# Minibinder variants against an SRPBCC family protein

Target, an SRPBCC family protein: MYGGEMKTVEVSRVTDIPSEIIWDEMKHFDRVLRWVPGGNESSISVKGKGVGATRDINLITQGYVQHELVAYSDKDLSFSYKLTDGKPVGMQDYIVVAKIIPIDDNNSEIRWSGKVESDKRLNEDDVAKALSVALNNMVTGLIALLKKQEPVFVHQPLEDWQKINN

Starting binder: SEKDTQKAQQEFKTKMAFINKWHQIRQTFYRNLKKAKDEGSEKAIAKAEAKKKRDYKKALATFKKAMKDVAEYFAQ

Co-folded model of the target and the binder:
């Protein structure tokens, strides 16, 4: 794991969905467009199965990215993937760990964490925040999918964004 | 280089502006859709969906032009 100037972000969400229901959807590397923002208007192609599999995604919001699955455990209800091509929104490199923690029969915590290296020409806090918002929205989309609801996605606060967009 | 850094910063700004606009369009759609469903109006539901589609198309076109403009400006 590259550890130099990488920043860590984490999303944690407690939800009233059994862990096996979440895992049965989340565990599939090829299903990500079912819950990511703009997935219906995006495309995906997966090569391989299990650890070492890659997915090529053209996201309507962020453009082309390629991921590689680097860890997977049904026992731990977790997987991890890394960015292998594309530079979405100033992210030079990242690794994401997605995990489900059972609380009881009907409740779970979804924990998605990312470690991101920013393009050195950009403000690293702004890039890390972009990843944090993206991961938050992915978890929101996953929960909404499982509850058969429309997701309500968020975006970066205007004040932080004004330093970049003004 | 400083030119290269300025290009990267402008590209980042352009991408984030598009993402924020995309979210604003979706927030507007969600509000319109909820109102249409509460009224039981299939016509209002279809209108909300059509507006979302038009707004996304326009926002995407604006974004693509902005990215092209950045590329052309810094190619000089």

All structures and binding effects described here are computed predictions, not experimental findings.

Round 1. The p.Ala17Ile, p.Gln27Thr form of the binder is predicted to grip the target about as tightly as the starting design. On the binder's first helix, Ile17 rests on target Leu158, where alanine only grazes target Trp161. Thr27, like the glutamine it replaces, hardly reaches target Phe153, and binder Phe18 loses its contact with target Thr61. The starting design remains the reference, the best design so far.

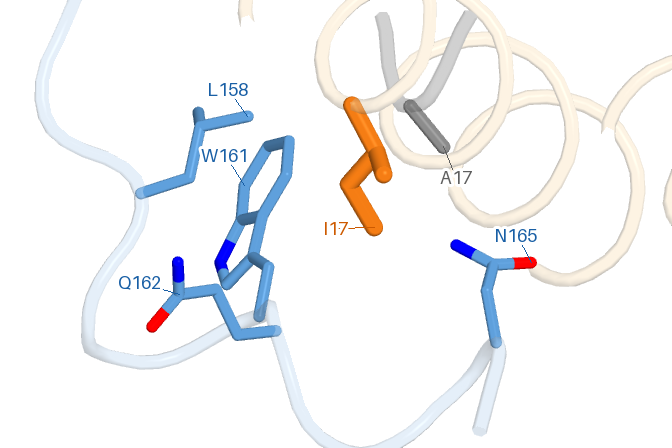
The p.Ala17Ile edit, with the old side chain in gray, the new one in orange, and target Leu158, Trp161, Gln162 and Asn165 in blue. Each close-up shows one of several predicted models, with close polar atoms joined by dashes; the description keeps to bonds found in a majority of the models.

Round 2. In the p.Ala8Glu, p.Lys15Thr variant, the predicted interaction with the target is greatly weakened. In the reference, binder Ala8 sits against target Arg121, while binder Lys15 skims target Lys87 and Val89. The variant cannot be placed reliably, so its contacts are unknown. Glutamate may be too large for the alanine's spot despite the favorable charge nearby, but that is only an inference.

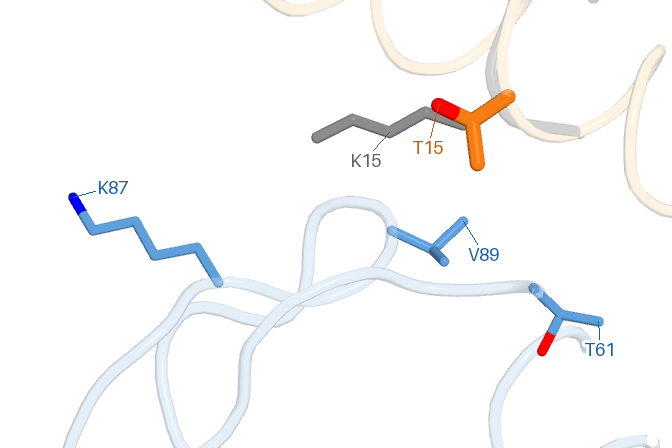
The p.Lys15Thr edit, laid onto the reference pose, with target Thr61, Lys87 and Val89.

Round 3. Flag on p.Phe12His with p.Ala17Thr: large predicted affinity loss. Binder Phe12 lies in a mostly nonpolar patch formed by target Val89, Leu122, Asp126 and Val127, whereas binder Ala17 is peripheral. Again no reliable binding arrangement emerges. Histidine's smaller, more polar ring plausibly suits the patch poorly, though the edits are not tested separately.

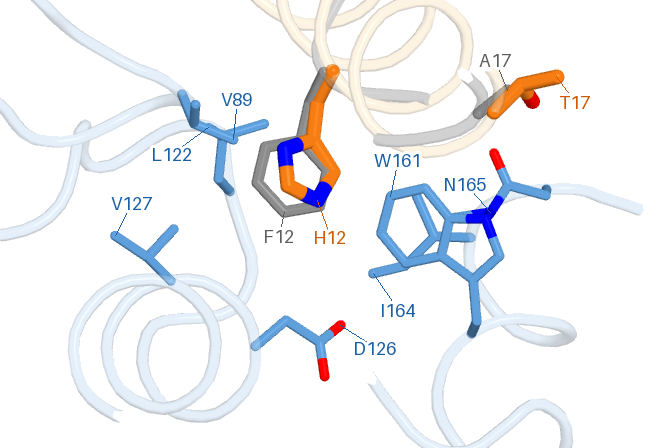
The p.Phe12His and p.Ala17Thr edits, laid onto the reference pose, with target Val89, Leu122, Val127 and Trp161.

Round 4. The p.Asn20Ile, p.Gln27Asn variant is predicted to be a better binder than the reference. Ile20 leans on target His155, as the asparagine does. The clearer change is at binder position 27, where glutamine's glancing contacts give way to an asparagine that lies against target Val152 and Phe153 and hydrogen-bonds to the Phe153 backbone. The shorter amide seems to match this loop, although its contribution is not isolated. Both edits enter the reference.

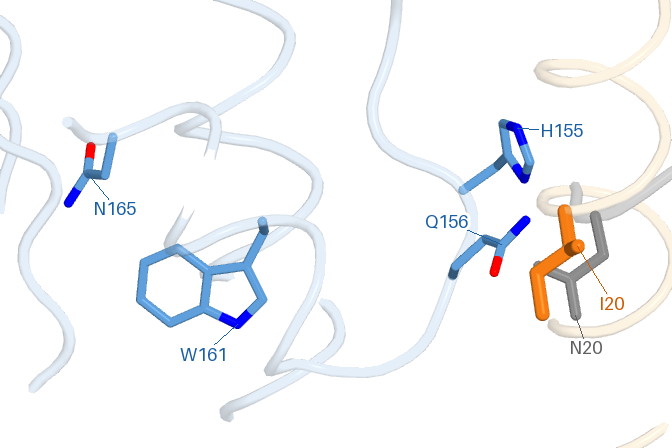
The p.Asn20Ile edit with target His155, Gln156, Trp161 and Asn165.

Round 5. The model suggests that p.His23Ser with p.Arg26Met leaves affinity for the target lower than before. Binder His23 hydrogen-bonds to target Asn137 and contacts target Phe153 and His155. Serine keeps His155 and bonds to the Phe153 backbone, but gives up Asn137. Met26 loses the arginine's salt bridge to target Glu41 and finds no lasting partner, while binder Trp22 comes away from target Pro37 and Gly38. Neither edit is kept.

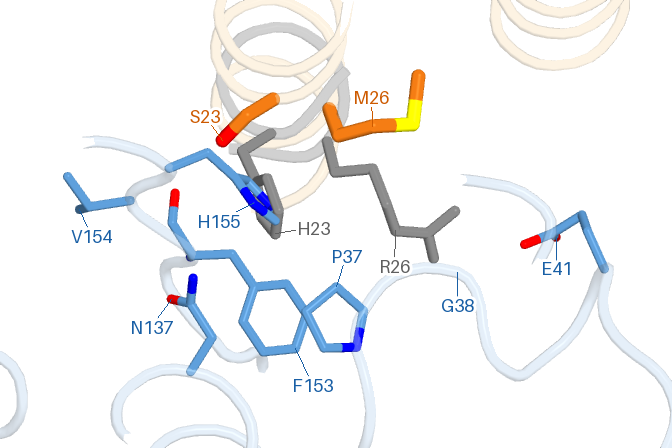
The p.His23Ser and p.Arg26Met edits with target Glu41, Asn137, Phe153 and His155.

Round 6. The pairing of p.Asp4Trp and p.Arg26Val is likely a major setback for predicted binding. Each edit removes a salt bridge, from binder Asp4 to target Arg121 and from binder Arg26 to target Glu41. Trp4 instead spreads over target Arg121, Leu122 and Ile164, and Val26 meets target Phe153. The binder shifts, and its Thr5, Ala8 and Gln9 lose their hold on Arg121, which the added nonpolar contact apparently cannot offset.

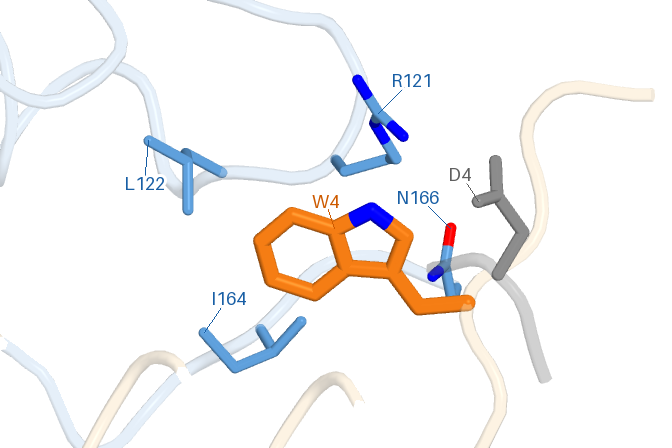
The p.Asp4Trp edit with target Arg121, Leu122, Ile164 and Asn166.

Round 7. The p.Phe12Ile, p.Asn27Trp form is expected to grip the target far less tightly. Ile12 keeps target Val89 and Leu122 and picks up Trp161, but no longer reaches Asp126 or Val127, suggesting that a short branched side chain cannot cover the patch as the ring does. Trp27, despite its size, makes no stable contact, so the hydrogen bond to the target's Phe153 backbone also goes.

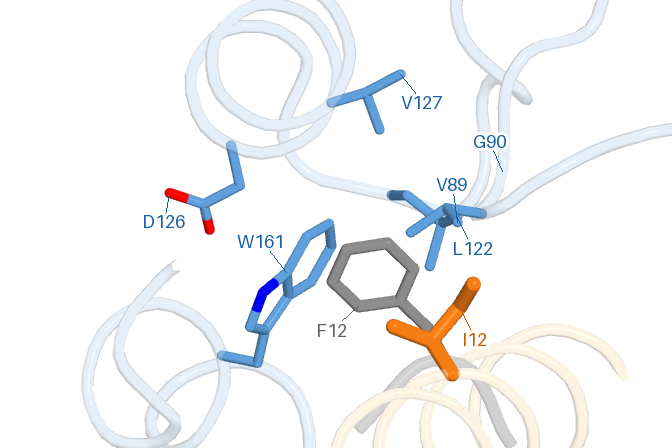
The p.Phe12Ile edit with target Val89, Leu122, Asp126, Val127 and Trp161.

Round 8. In the p.Thr5Tyr, p.Ile19Leu variant, the modelled interaction is much weaker. Tyr5 stays on target Arg121, as threonine does. Leu19 keeps target Thr61 but loses the isoleucine's contact with target Val89, and binder Asn27 slips off target Val152. Side-chain branching at position 19 may matter, but these modest changes do not explain so large a drop.

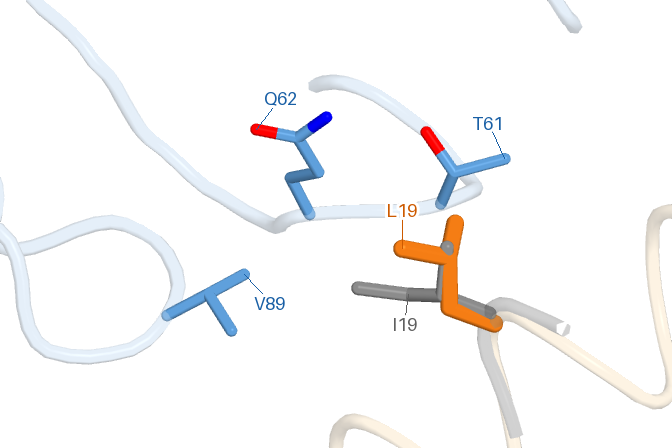
The p.Ile19Leu edit with target Thr61, Gln62 and Val89.

Round 9. Flag on p.Met16Ile with p.Ile20Asn: predicted affinity gain. Ile16 keeps the methionine's contact with target Val89 and trades target Ala130 for Gln156 and Leu158. The restored Asn20 still rests on target His155, and now hydrogen-bonds to it through its own backbone while also bonding to the backbone of target Gln156. Together the edits appear to secure this loop with both nonpolar and polar contacts. The variant becomes the reference, differing from the start by p.Met16Ile and p.Gln27Asn.

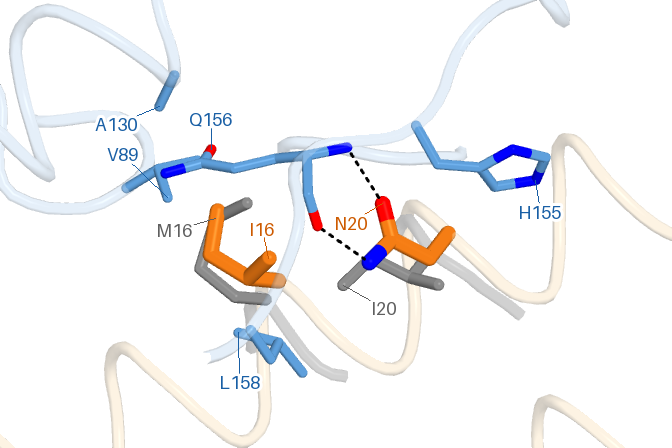
The p.Met16Ile and p.Ile20Asn edits with target Val89, Ala130, His155, Gln156 and Leu158.

Round 10. The p.Phe18Leu, p.Tyr56Gln variant is computed to be about as good a binder as the reference. Leu18 touches target Thr61, as phenylalanine does. On the binder's second helix, Gln56 hydrogen-bonds to target Glu41, which the tyrosine only brushes. Binder Trp22 also bonds to Glu41, but binder Ile19 loses Thr61, so gains and losses may cancel. The reference is unchanged.

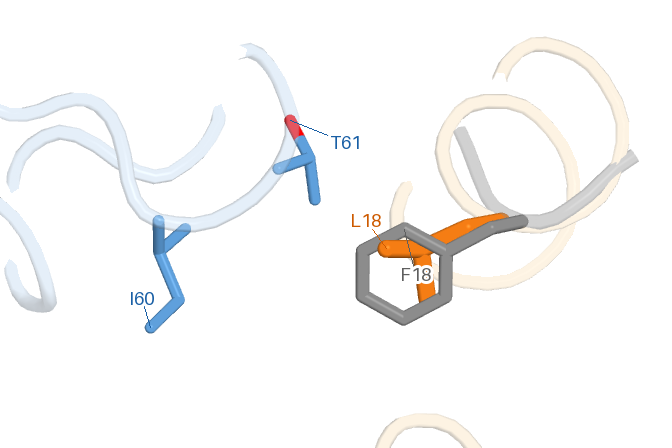
The p.Phe18Leu edit with target Ile60 and Thr61.

Round 11. The model suggests that p.Gln9Lys with p.Ala71Glu leaves affinity about where it is. Lys9 stays against target Leu122 but lacks the glutamine's hydrogen bond to the backbone of target Arg121, which hints that this bond is dispensable. Binder position 71, on the second helix, has no persistent target partner as either residue. Neither edit is carried forward.

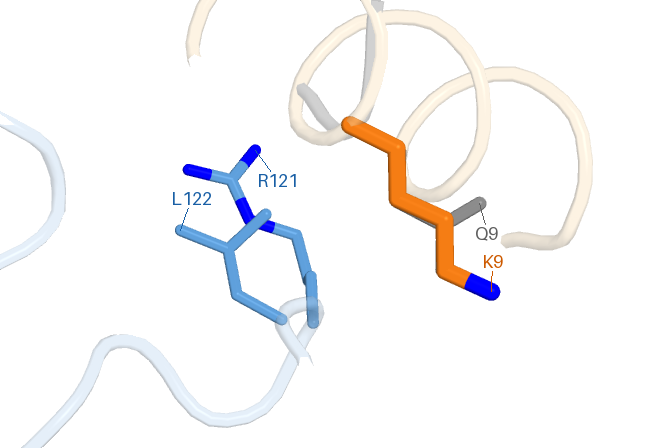
The p.Gln9Lys edit with target Arg121 and Leu122.

Round 12. Combining p.Phe12Trp and p.Ile16Trp is predicted to be a severe setback. Trp12 retains the phenylalanine's partners and adds a hydrogen bond to the backbone of target Val89. Trp16 leaves target Leu158, lies against Val89, Ala130 and Val133, and bonds to Gln156. Elsewhere, binder Asp4 and Gln9 lose packing against target Arg121 and Leu122, respectively. Two bulky rings a helical turn apart may disturb the seating of the helix, since their own contacts do not account for the loss.

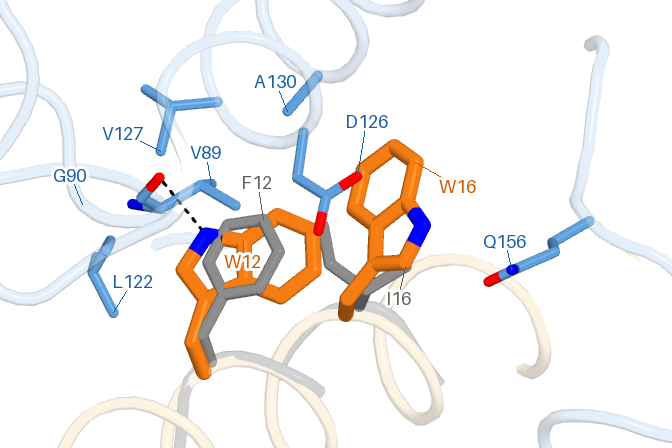
The p.Phe12Trp and p.Ile16Trp edits with target Val89, Leu122, Val127, Ala130 and Gln156.

Round 13. The p.Ile19Ala, p.Asn27Asp form is predicted to hold the target much less tightly. Binder Ile19 covers target Thr61 and Gln62, whereas alanine scarcely reaches Thr61. Asp27 loses the asparagine's contacts with target Val152 and Phe153. Aspartate is similar in shape but is charged and has no side-chain hydrogen to donate to a backbone carbonyl, a plausible reason for the missing bond. Either edit could drive the result.

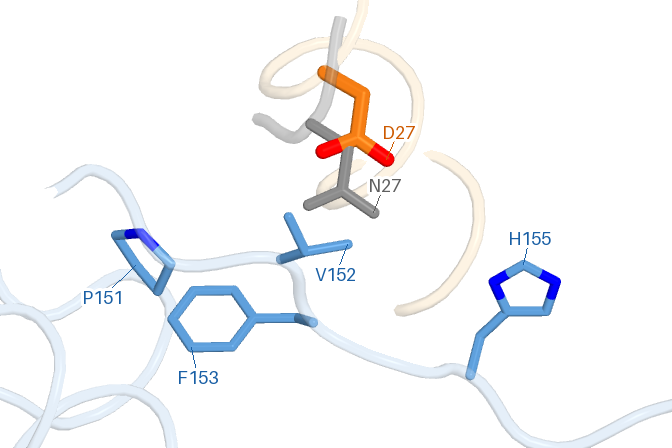
The p.Asn27Asp edit with target Pro151, Val152, Phe153 and His155.

Round 14. In the p.Asn20His, p.Asp69Phe variant, the computed interaction is sharply weakened. His20 remains against target His155 but makes none of the asparagine's hydrogen bonds to that loop. On the second helix, Phe69 gives up the aspartate's faint contact with target Ile164 and Asn165. Binder Arg26 also switches its salt bridge from target Glu41 to Glu150. Position 20 looks the likelier cause, perhaps through a poorly fitting ring, since isoleucine also lacks those bonds and is tolerated in round 4.

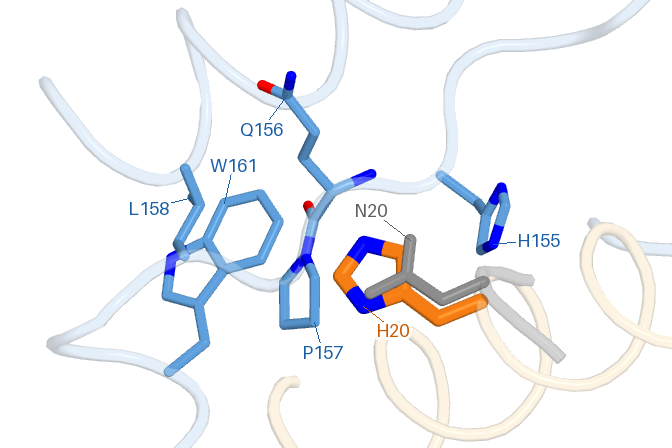
The p.Asn20His edit with target His155, Gln156, Pro157 and Leu158.

Round 15. Flag on p.Gln10Asp with p.Asn27Val: predicted affinity loss. The shorter Asp10 no longer reaches target Ile164. Val27, whose side chain cannot hydrogen-bond, disengages from target Val152 and Phe153, and binder Tyr30 loses target Pro151. Tryptophan, aspartate and valine all fail to reproduce the contacts of binder Asn27, though each comes with a second edit.

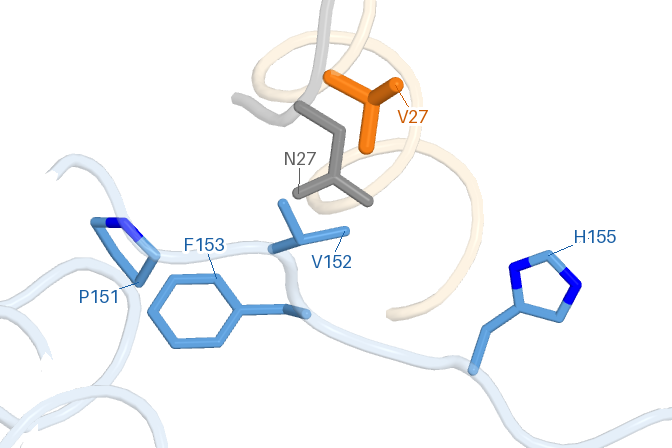
The p.Asn27Val edit with target Pro151, Val152, Phe153 and His155.

Round 16. The p.Phe12Ile, p.Ile19Leu variant is modelled as a far worse binder than the reference. As in round 7, Ile12 exchanges target Asp126 and Val127 for Trp161. Leu19 keeps target Thr61 but not Gln62, and binder Asp4 and Gln9 lose contacts around target Arg121. Both edits preserve nonpolar character, which suggests that shape matters too at one or both positions.

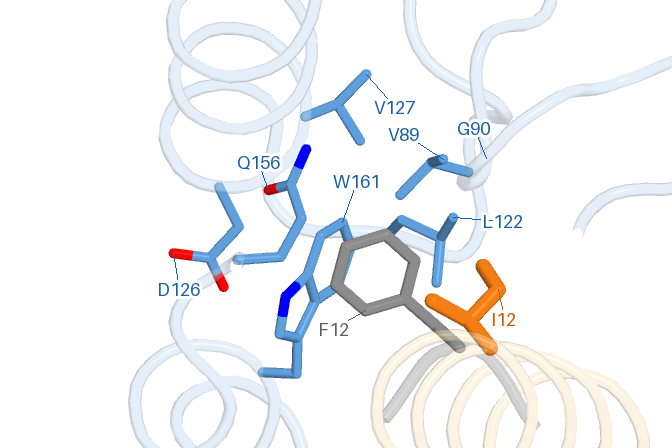
The p.Phe12Ile edit with target Val89, Leu122, Asp126, Val127, Gln156 and Trp161.

Round 17. The model suggests that p.Arg26Leu with p.Tyr56Gln leaves affinity higher than before. Leu26 gives up the salt bridge to target Glu41, keeps target Phe153 and adds Pro37, while Gln56 replaces the tyrosine's marginal contact with a hydrogen bond to Glu41. Leucine may suit the nonpolar surface while glutamine supplies the acid with a polar partner. Gln56 brings no net gain in round 10, and the Met26 and Val26 variants carry other edits, so neither change can take sole credit. Both are kept.

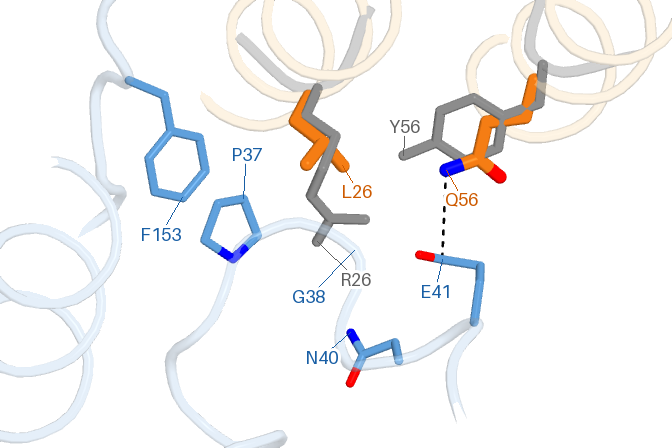
The p.Arg26Leu and p.Tyr56Gln edits with target Pro37, Glu41 and Phe153.

The best design overall is the round 17 variant, which carries p.Met16Ile, p.Arg26Leu, p.Gln27Asn and p.Tyr56Gln. It is predicted to bind far better than the start, and its interface is modelled with confidence.

Final binder: SEKDTQKAQQEFKTKIAFINKWHQILNTFYRNLKKAKDEGSEKAIAKAEAKKKRDQKKALATFKKAMKDVAEYFAQ

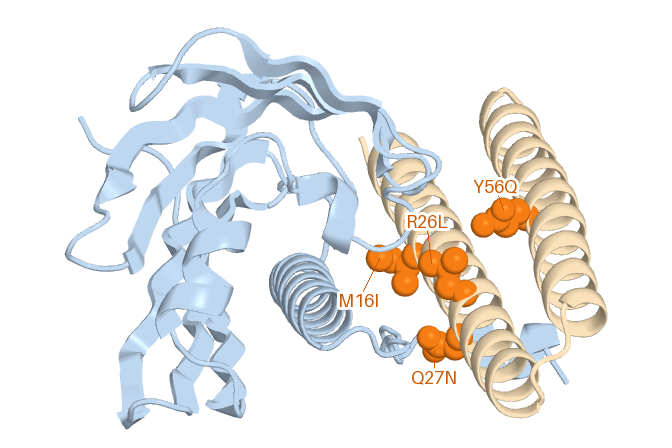
The whole final complex, with the target in pale blue, the binder in pale orange and the side chains that differ from the start as orange spheres.

The predictions favor a binder that lays one helix across the target's loops with closely fitted nonpolar side chains. These are phenylalanine at 12 against target Val89, Leu122, Asp126 and Val127, isoleucine at 16 against target Val89, Gln156 and Leu158, and isoleucine at 19 against target Thr61 and Gln62. Leucine at 26 suits target Pro37 and Phe153 when paired with glutamine at 56, which bonds to target Glu41 from the second helix. Binder Trp22 and Tyr30 add aromatic contacts, though neither is varied.

The favored polar residues are asparagines at binder positions 20 and 27, which bond to the target backbone at Gln156 and Phe153, and histidine at 23, which bonds to target Asn137 and the Val154 backbone. Near the start of the helix, binder Asp4 pairs with target Arg121, with the binder's small Thr5 and Ala8 alongside. Binder positions 9, 17, 18 and 71 appear to tolerate the changes made in rounds 1, 10 and 11.

With the caution that every edit is tested in a pair, the predictions argue against replacing binder Phe12, Ile19, His23 or Asn27, placing histidine at 20, putting tryptophan at both 12 and 16, or enlarging the side chains that face target Arg121. Neither extra bulk nor a seemingly conservative swap reliably preserves predicted binding to this target.